# Fitting a nanobody to RsfS, one mutation at a time

The target is the ribosomal silencing factor RsfS from an unclassified member of the Actinomycetota. RsfS proteins are known for binding the large ribosomal subunit and keeping it from joining the small one.

Target sequence: MPDPSASEHLARDIVALAAGKKAEGIVVLSMDEAVSYTDFFVVVSGANPRQTRSIADEIQRRLRPRHRPARVEGEREGEWILIDYVDVVVHIFTTAARDFYRLETLWGDVPRVDVSAGA

The site has two characters. Strand residues bring charge (Arg71, Glu73, Glu79, Asp84) alongside Trp80 and Leu82, while helix residues Ala97, Phe100, Tyr101, Leu103 and Leu106 form a greasier patch. Tyr37 and Trp107 sit in loops at the site.

The binder is a nanobody, which meets the target mainly through its three CDR loops. Residues are numbered straight along each chain.

Starting binder: QVQLVESGGGLVQAGGSLRLSCAASRRTYGIIDMAWFRQAPGKEREFVAKISIYRGTTTYGDSVKGRFTISRDNAEYLVYLQMDSLKPEDTAVYYCAAERLQPGSPDKPVKIYWGQGTQVTVSS

Structure prediction before any mutation:
Amino acid sequence: MPDPSASEHLARDIVALAAGKKAEGIVVLSMDEAVSYTDFFVVVSGANPRQTRSIADEIQRRLRPRHRPARVEGEREGEWILIDYVDVVVHIFTTAARDFYRLETLWGDVPRVDVSAGA
Amino acid sequence: QVQLVESGGGLVQAGGSLRLSCAASRRTYGIIDMAWFRQAPGKEREFVAKISIYRGTTTYGDSVKGRFTISRDNAEYLVYLQMDSLKPEDTAVYYCAAERLQPGSPDKPVKIYWGQGTQVTVSS
């Protein structure tokens, strides 16, 4: 059985941080066969832009010693925040924006990572 | 910012072929399709071809259907335009474009990015 990669460990760390900030609808998508630029998407929801920004801030604060994002987009509006950690891309939506954008349907039937087991 | 890099333009005799390519030079999240447009001197920009990045569905302008083929490589950032049976009226600057869903506000869910263009000249 394959061991989790460094990028999978990072994705799981992000999931734990988001869950600690009460994020909902947490999904990890394995992207390495769908695209060549990243290994995972972590997709989470918050109730409103205040919560989505709180989730994004916590993730960035806790990861900063070891990881710096290459890009962060959307934090001002807070409806869809993207944090690009290169091998892992974090998408933080309000529940309403997640229904509106439906980005998961654009990415097709990519494998999901079971994140119920901690690292 | 997304940047698009075109290549493959040049001079070719009528009846000949060229293959254009377009690559996103930055990491691109939320791109839903990529397309080719062209503009001849004194004319409006004309739609040539479009491909859906994840589903691969293609659409062509009437003037090029049957002669041009849009395709993607295994990496969905790379898009090609194979141009066969070229005519002098195909002479134009060819532009790559990408439609991207933008993080932030749902009021502005899509942004279109454009390349610099590459010249195609078809001599008689």

Nothing here has been measured in a lab: the structures are computed, and each effect is called from a structure prediction model's confidence in the interface.

## 1. R100S

Should we worry that R100S, in CDR3, might wreck binding? In the starting design, Arg100 forms a salt bridge with the target's Glu73, although it also sits near the like-charged Arg71.

Yes, binding is predicted to worsen, and the starting design remains the incumbent. The model can't place Ser100 with confidence. The likely reason is charge: serine has none to offer Glu73.

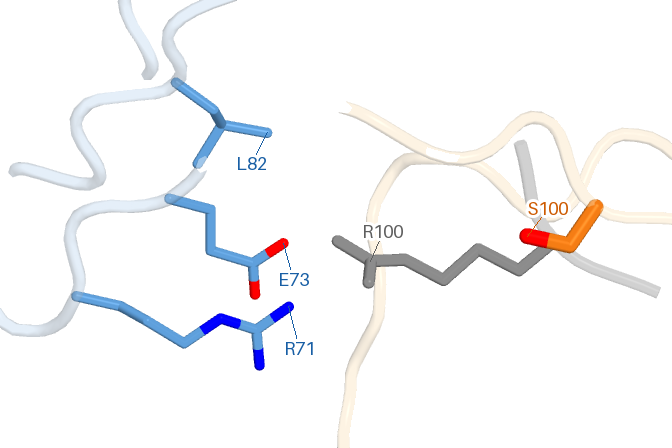
R100S, with the old side chain in gray, the new one in orange and the target's Arg71, Glu73 and Leu82 in blue. These views use one predicted model apiece and draw its polar contacts as dashes; the discussion ignores those that don't recur across predictions.

## 2. R27M

Is the predicted binding of the R27M mutant, changed in CDR1, stronger or weaker? Arg27 forms a salt bridge with the target's Asp84, its side chain hydrogen-bonds to the backbone of Tyr37 and Val86, and its own backbone bonds to Arg71.

Weaker, the model predicts, so the incumbent stays. Met27 has no reliable placement. Methionine is long but uncharged, so it probably can't replace arginine's pairing with Asp84.

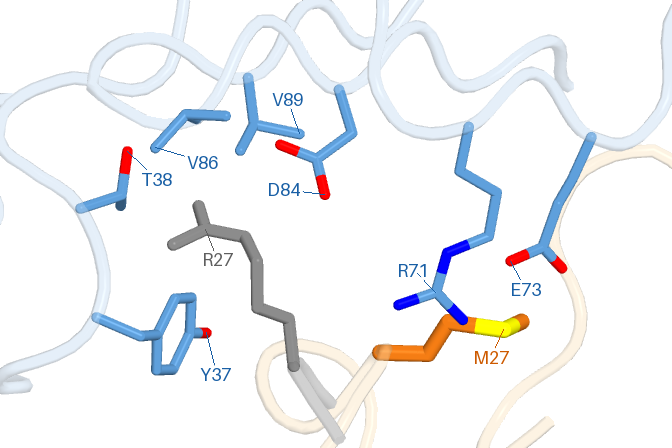
R27M laid onto the earlier design's pose, near the target's Tyr37, Thr38, Arg71, Glu73, Asp84, Val86 and Val89.

## 3. Y29F

What does Y29F do to how well the binder recognises RsfS? Tyr29, in CDR1, rests against the target's Tyr37, Leu82, Asp84 and Val89, and hydrogen-bonds to Asp84. Phenylalanine keeps the ring and drops the hydroxyl.

Predicted recognition looks essentially the same, and the incumbent stays. Yet the whole pose shifts: Phe29 holds no lasting contact, and Arg27 and Ser105 each lose a backbone hydrogen bond. The contacts don't explain why the prediction holds level.

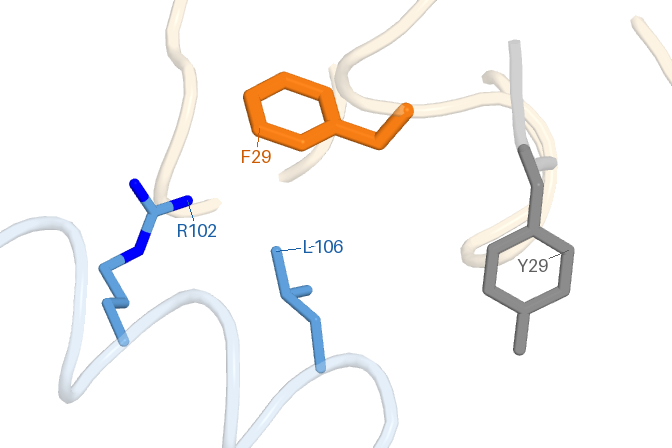
Y29F, with the old binder laid onto the new pose, near the target's Arg102 and Leu106.

## 4. T28R/Y29F/G104S

Could T28R/Y29F/G104S wreck binding? Thr28 makes a backbone hydrogen bond to the target's Tyr37, Tyr29 has the contacts just described, and Gly104, in CDR3, shares a backbone-to-backbone hydrogen bond with Trp80.

It might: binding is predicted to worsen, and the incumbent holds. None of the three new residues is placed with confidence. Y29F alone looks neutral, so suspicion falls on T28R, G104S or the combination, but this mutant can't separate them.

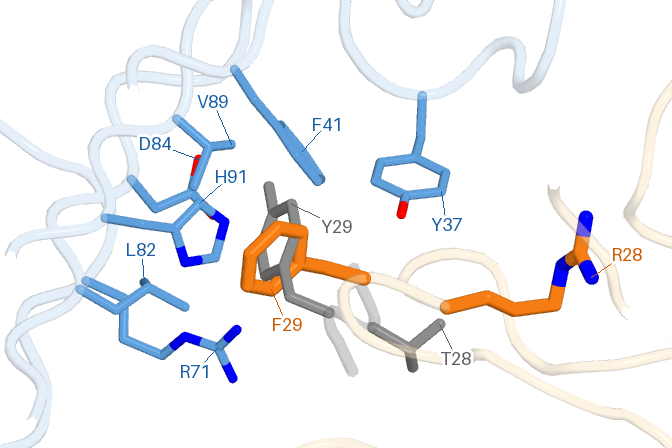
Y29F and T28R, near the target's Tyr37, Phe41, Arg71, Leu82, Asp84, Val89 and His91.

## 5. S105N

Does the prediction favor S105N or count against it? Ser105, in CDR3, makes a backbone hydrogen bond to the target's Tyr101.

It counts against it: binding is predicted to be weaker, and the incumbent stays. Asn105 gets no trustworthy placement. Asparagine has the same backbone, so its bulkier side chain may be what disturbs the fit, though the contacts can't confirm it.

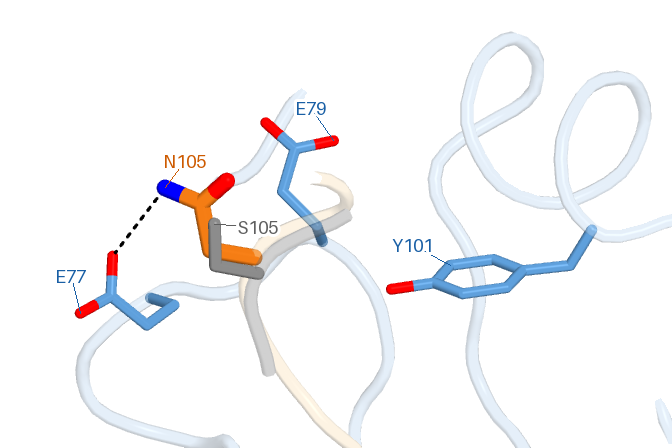
S105N, near the target's Glu77, Glu79 and Tyr101.

## 6. P106I

How does P106I affect recognition of the target? Pro106, in CDR3, lies against Glu79, Phe100 and Tyr101.

Predicted recognition improves by a large margin, and P106I joins the incumbent. Ile106 nestles against Ala97, Phe100 and Tyr101, and its backbone hydrogen-bonds to Glu79. Nearby, Gly104 adds a backbone bond to Glu79 and Leu101 reaches Tyr101. Isoleucine probably helps in two ways: it is greasy, like this patch, and its backbone is freer to hydrogen-bond than proline's.

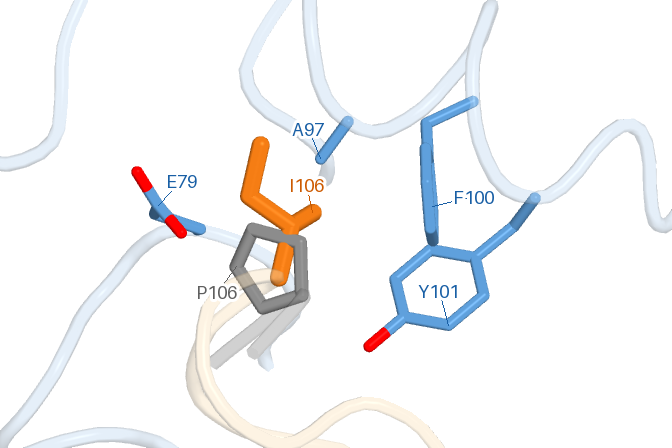
P106I, near the target's Glu79, Ala97, Phe100 and Tyr101.

## 7. G104S

Is G104S, now on its own, a threat to binding? In the incumbent, Gly104 makes backbone-to-backbone hydrogen bonds with both Glu79 and Trp80 of the target.

Yes, a serious one: binding is predicted to be far worse, and the incumbent is unchanged. The model finds no dependable position for Ser104. Glycine has no side chain, so even serine's small one may be too much beside these backbone bonds.

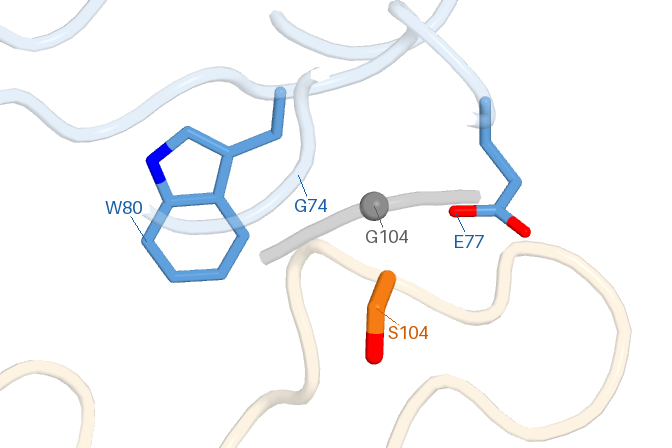
G104S, near the target's Gly74, Glu77 and Trp80.

## 8. Y54F/G104A/S105G

Which way does Y54F/G104A/S105G push the predicted binding? Tyr54, in CDR2, sits against the target's Leu106 and Trp107. Gly104 holds its two backbone bonds, and Ser105 touches Glu77 and hydrogen-bonds to Glu79.

Sharply down, according to the prediction, so the incumbent stays. All three replacements lack a confident placement. Alanine again puts a side chain at 104, and glycine strips the hydroxyl from 105; either could contribute, but the blame can't be divided.

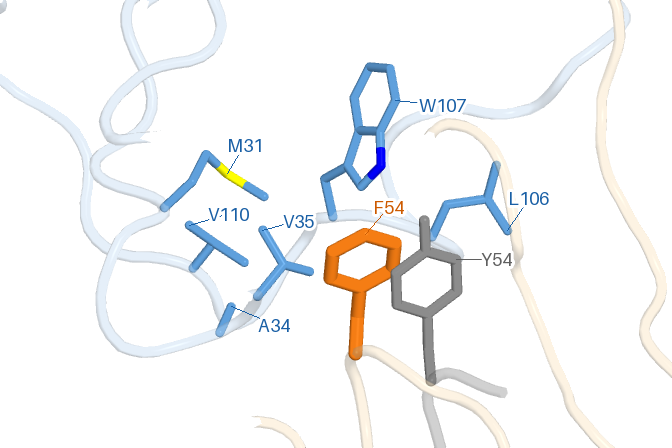
Y54F, near the target's Met31, Ala34, Val35, Leu106, Trp107 and Val110.

## 9. G30L

What happens to recognition with G30L? Gly30, in CDR1, has no lasting contact with the target.

Predicted recognition improves, and G30L is carried forward. Leu30 covers part of Trp80 and Leu82, while neighbouring Tyr29 gives up Thr38, Phe41 and Val89 for Arg71 and Asp84. The gain probably comes from placing a greasy side chain against greasy target residues where there was none.

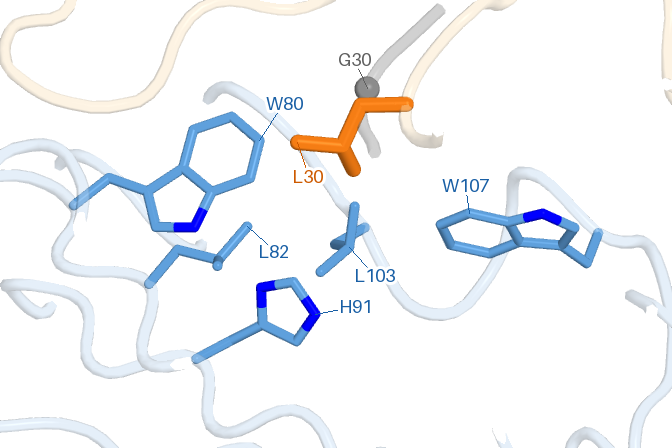
G30L, near the target's Trp80, Leu82, His91, Leu103 and Trp107.

## 10. K108Q

Would losing a positive charge through K108Q harm binding? Lys108, in CDR3, only grazes the target's Tyr101.

No, the prediction barely moves, and the incumbent stays. Gln108 makes no lasting contact, though Gln102 gains a backbone hydrogen bond to Tyr101. With so little resting on Lys108, its charge probably matters little here.

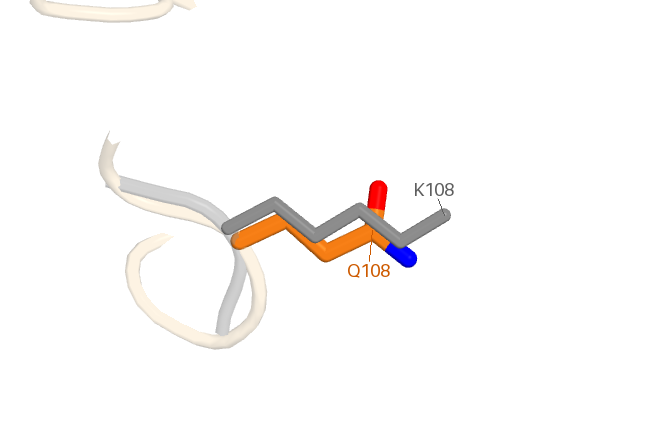
K108Q, with no target residue close enough to be drawn.

## 11. T28S/Y29F/D107S

Is the T28S/Y29F/D107S mutant predicted to bind more strongly or less? Thr28 brushes Tyr37 and Arg71. Tyr29 lies against Tyr37, Arg71, Leu82 and Asp84, with hydrogen bonds to Arg71 and Asp84. Asp107, in CDR3, has no steady contact.

More strongly, the model predicts, and all three mutations enter the incumbent. Phe29 loses the hydrogen bonds but keeps all four neighbours and adds Val89. Ser28 still skims Tyr37, and Ser107 touches nothing steadily. A purely greasy ring may suit Leu82 and Val89, but the three effects aren't separated.

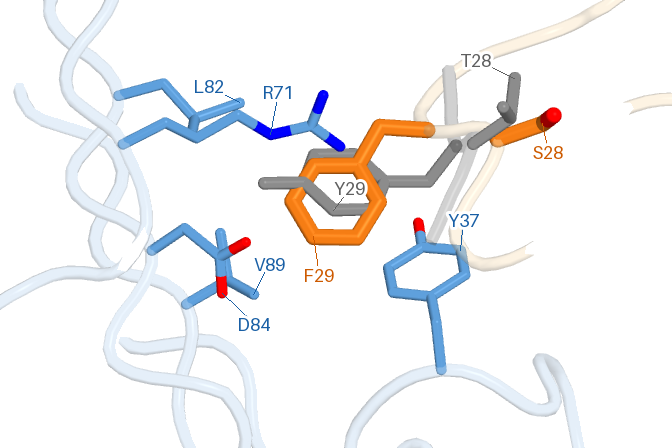
Y29F and T28S, near the target's Tyr37, Arg71, Leu82, Asp84 and Val89.

## 12. L101M/P103Y/G104S

How does L101M/P103Y/G104S alter recognition? All three are in CDR3: Leu101 meets the target's Trp80 and Tyr101, Pro103 meets Glu73, Trp80 and Leu82, and Gly104 keeps its bonds to Glu79 and Trp80.

Predicted recognition suffers badly, and the incumbent stays. Met101 keeps its neighbours and adds Leu106, but Tyr103 loses Leu82, and Ser104 touches Glu77 with both backbone bonds gone. The serine is a likely contributor, since G104S also fares badly alone.

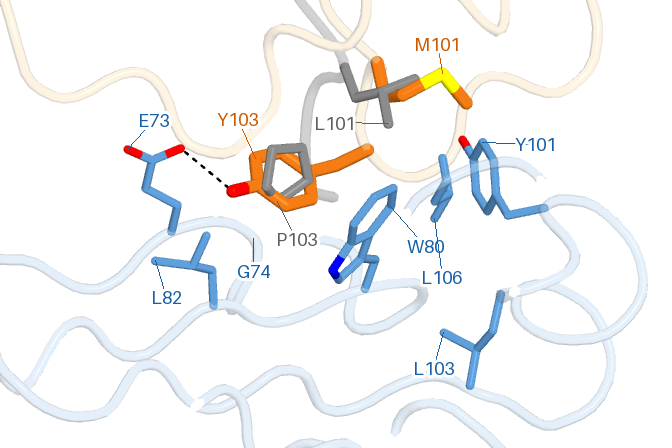
P103Y and L101M, near the target's Glu73, Gly74, Trp80, Leu82, Tyr101, Leu103 and Leu106.

## 13. Y54I/P103L/G104R

Is there reason to fear Y54I/P103L/G104R? Tyr54 touches Leu106 and Trp107 and hydrogen-bonds to Trp107; Pro103 and Gly104 have the roles just described.

There is: binding is predicted to be far worse, leaving the incumbent in place. Ile54 reaches only Ala34, Leu103 loses Leu82, and Arg104 lands near the target's like-charged Arg76. Ser105 and Ile106 also lose their hydrogen bonds to Glu79. Repulsion at 104 may contribute, alongside the other changes.

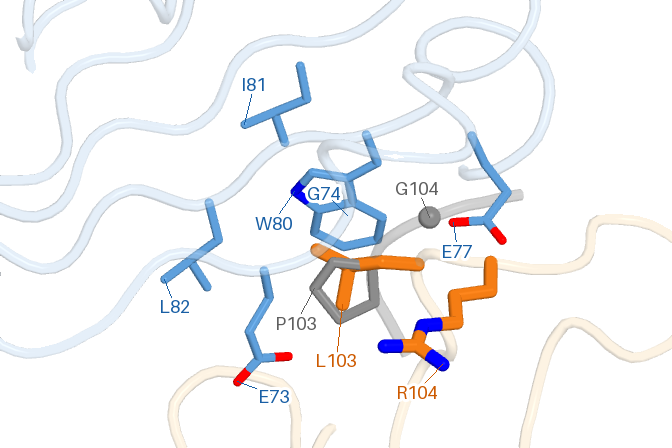
P103L and G104R, near the target's Glu73, Gly74, Glu77, Trp80, Ile81 and Leu82.

## 14. F29N/Y54R/G104H

Does F29N/Y54R/G104H raise or lower the predicted binding? Together these replace Phe29's broad contact with the strands, Tyr54's hold on Leu106 and Trp107, and Gly104's paired backbone bonds.

It lowers it a great deal, by prediction, and the incumbent stays. No new residue is confidently placed. Two aromatic rings give way to polar or charged groups, and glycine to a bulky side chain; any of these could hurt.

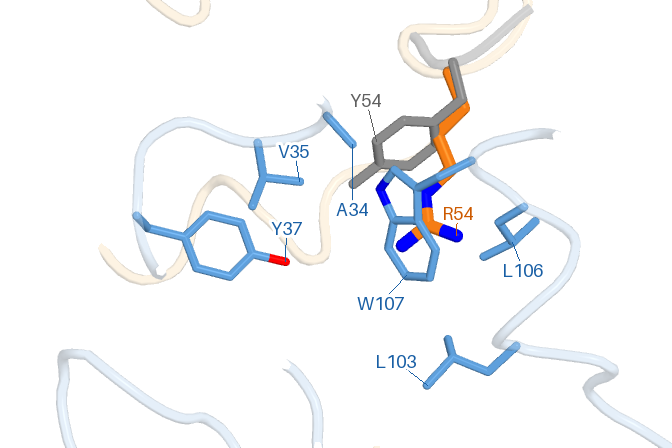
Y54R laid onto the earlier design's pose, near the target's Ala34, Val35, Tyr37, Leu103, Leu106 and Trp107.

## 15. F29D

What does F29D alone do to recognition? Phe29 lies against the target's Tyr37, Arg71, Leu82, Asp84 and Val89.

Predicted recognition suffers, and the incumbent stays. Asp29 does form a salt bridge with Arg71 and a backbone hydrogen bond to Tyr37, but contact with Leu82 and Val89 disappears. The new charge probably doesn't repay the lost greasy surface.

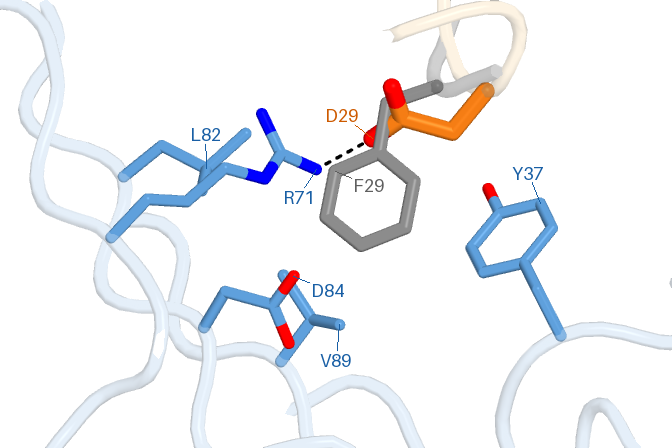
F29D, near the target's Tyr37, Arg71, Leu82, Asp84 and Val89.

## 16. F29Y/Q102E/I106P

Might F29Y/Q102E/I106P undo binding? Phe29 has the contacts above, Gln102, in CDR3, skims Trp80 and Tyr101, and Ile106 combines its backbone bond to Glu79 with contact to Ala97, Phe100 and Tyr101.

Largely, yes: binding is predicted to be far worse, and the incumbent survives. Tyr29 regains a hydrogen bond to Asp84, but Glu102 sits near like-charged Glu73, and Pro106 loses its backbone bond along with Ala97 and Tyr101. Proline is a strong suspect, given the large predicted gain from P106I, but it isn't isolated here.

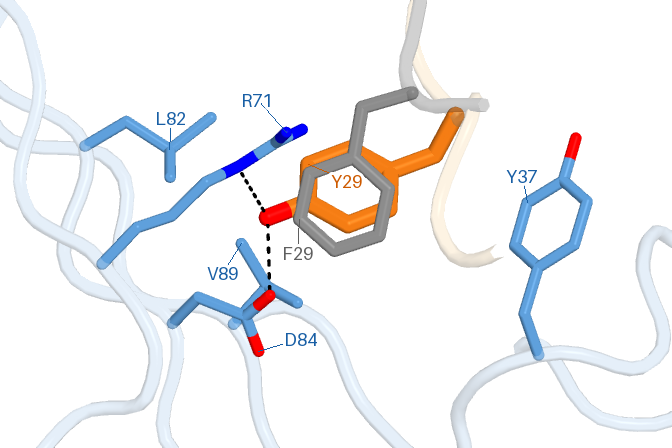
F29Y, near the target's Tyr37, Arg71, Leu82, Asp84 and Val89.

## 17. I106V

Does I106V tip the predicted binding either way? Ile106 has the same contacts as before, and valine is one carbon smaller.

Neither way; the two are predicted to be about equal, and the incumbent stays. Val106 keeps every contact Ile106 had, including the backbone bond to Glu79. Both side chains are greasy and branched, which probably explains the tie.

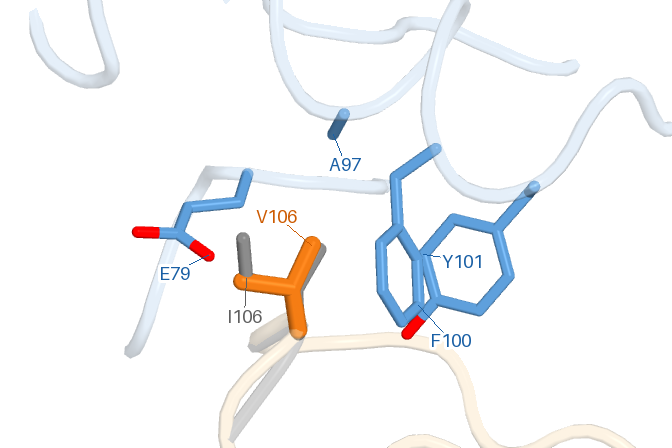
I106V, near the target's Glu79, Ala97, Phe100 and Tyr101.

## The best design, and what RsfS wants

The best design carries T28S, Y29F, G30L, P106I and D107S. It is predicted to be far better than the start, though the model is only moderately confident in its interface.

Final binder: QVQLVESGGGLVQAGGSLRLSCAASRRSFLIIDMAWFRQAPGKEREFVAKISIYRGTTTYGDSVKGRFTISRDNAEYLVYLQMDSLKPEDTAVYYCAAERLQPGSISKPVKIYWGQGTQVTVSS

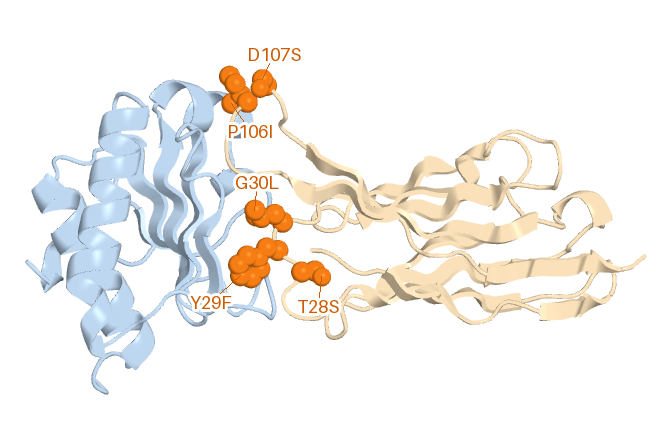
The whole final complex, with the target in pale blue, the binder in pale orange and the side chains that differ from the start as orange spheres.

The predictions favor arginine at 27 and 100, facing Asp84 and Glu73; the one uncharged replacement tried at each is predicted to hurt. Position 29 seems to want an aromatic ring. Phenylalanine and tyrosine look equal in the starting design, while aspartate is worse despite its salt bridge. At 30, leucine's greasy contact with Trp80 and Leu82 beats glycine.

CDR3 is stricter. Keep glycine at 104: serine alone is very costly in the predictions, and every mutant with alanine, arginine or histidine there also does badly, though always alongside other mutations. At 106, isoleucine or valine suits the patch around Phe100 and Tyr101, and proline is best avoided. Serine is the safer choice at 105, since asparagine is predicted to hurt.

Tyr54 and Pro103 look worth keeping, but their replacements were only tried in combinations. Position 108 tolerates glutamine, and 28 and 107 accept serine within a successful trio. Above all, the predictions favor pairing opposite charges at the strands, offering greasy side chains to the greasy patches, and leaving Gly104 alone.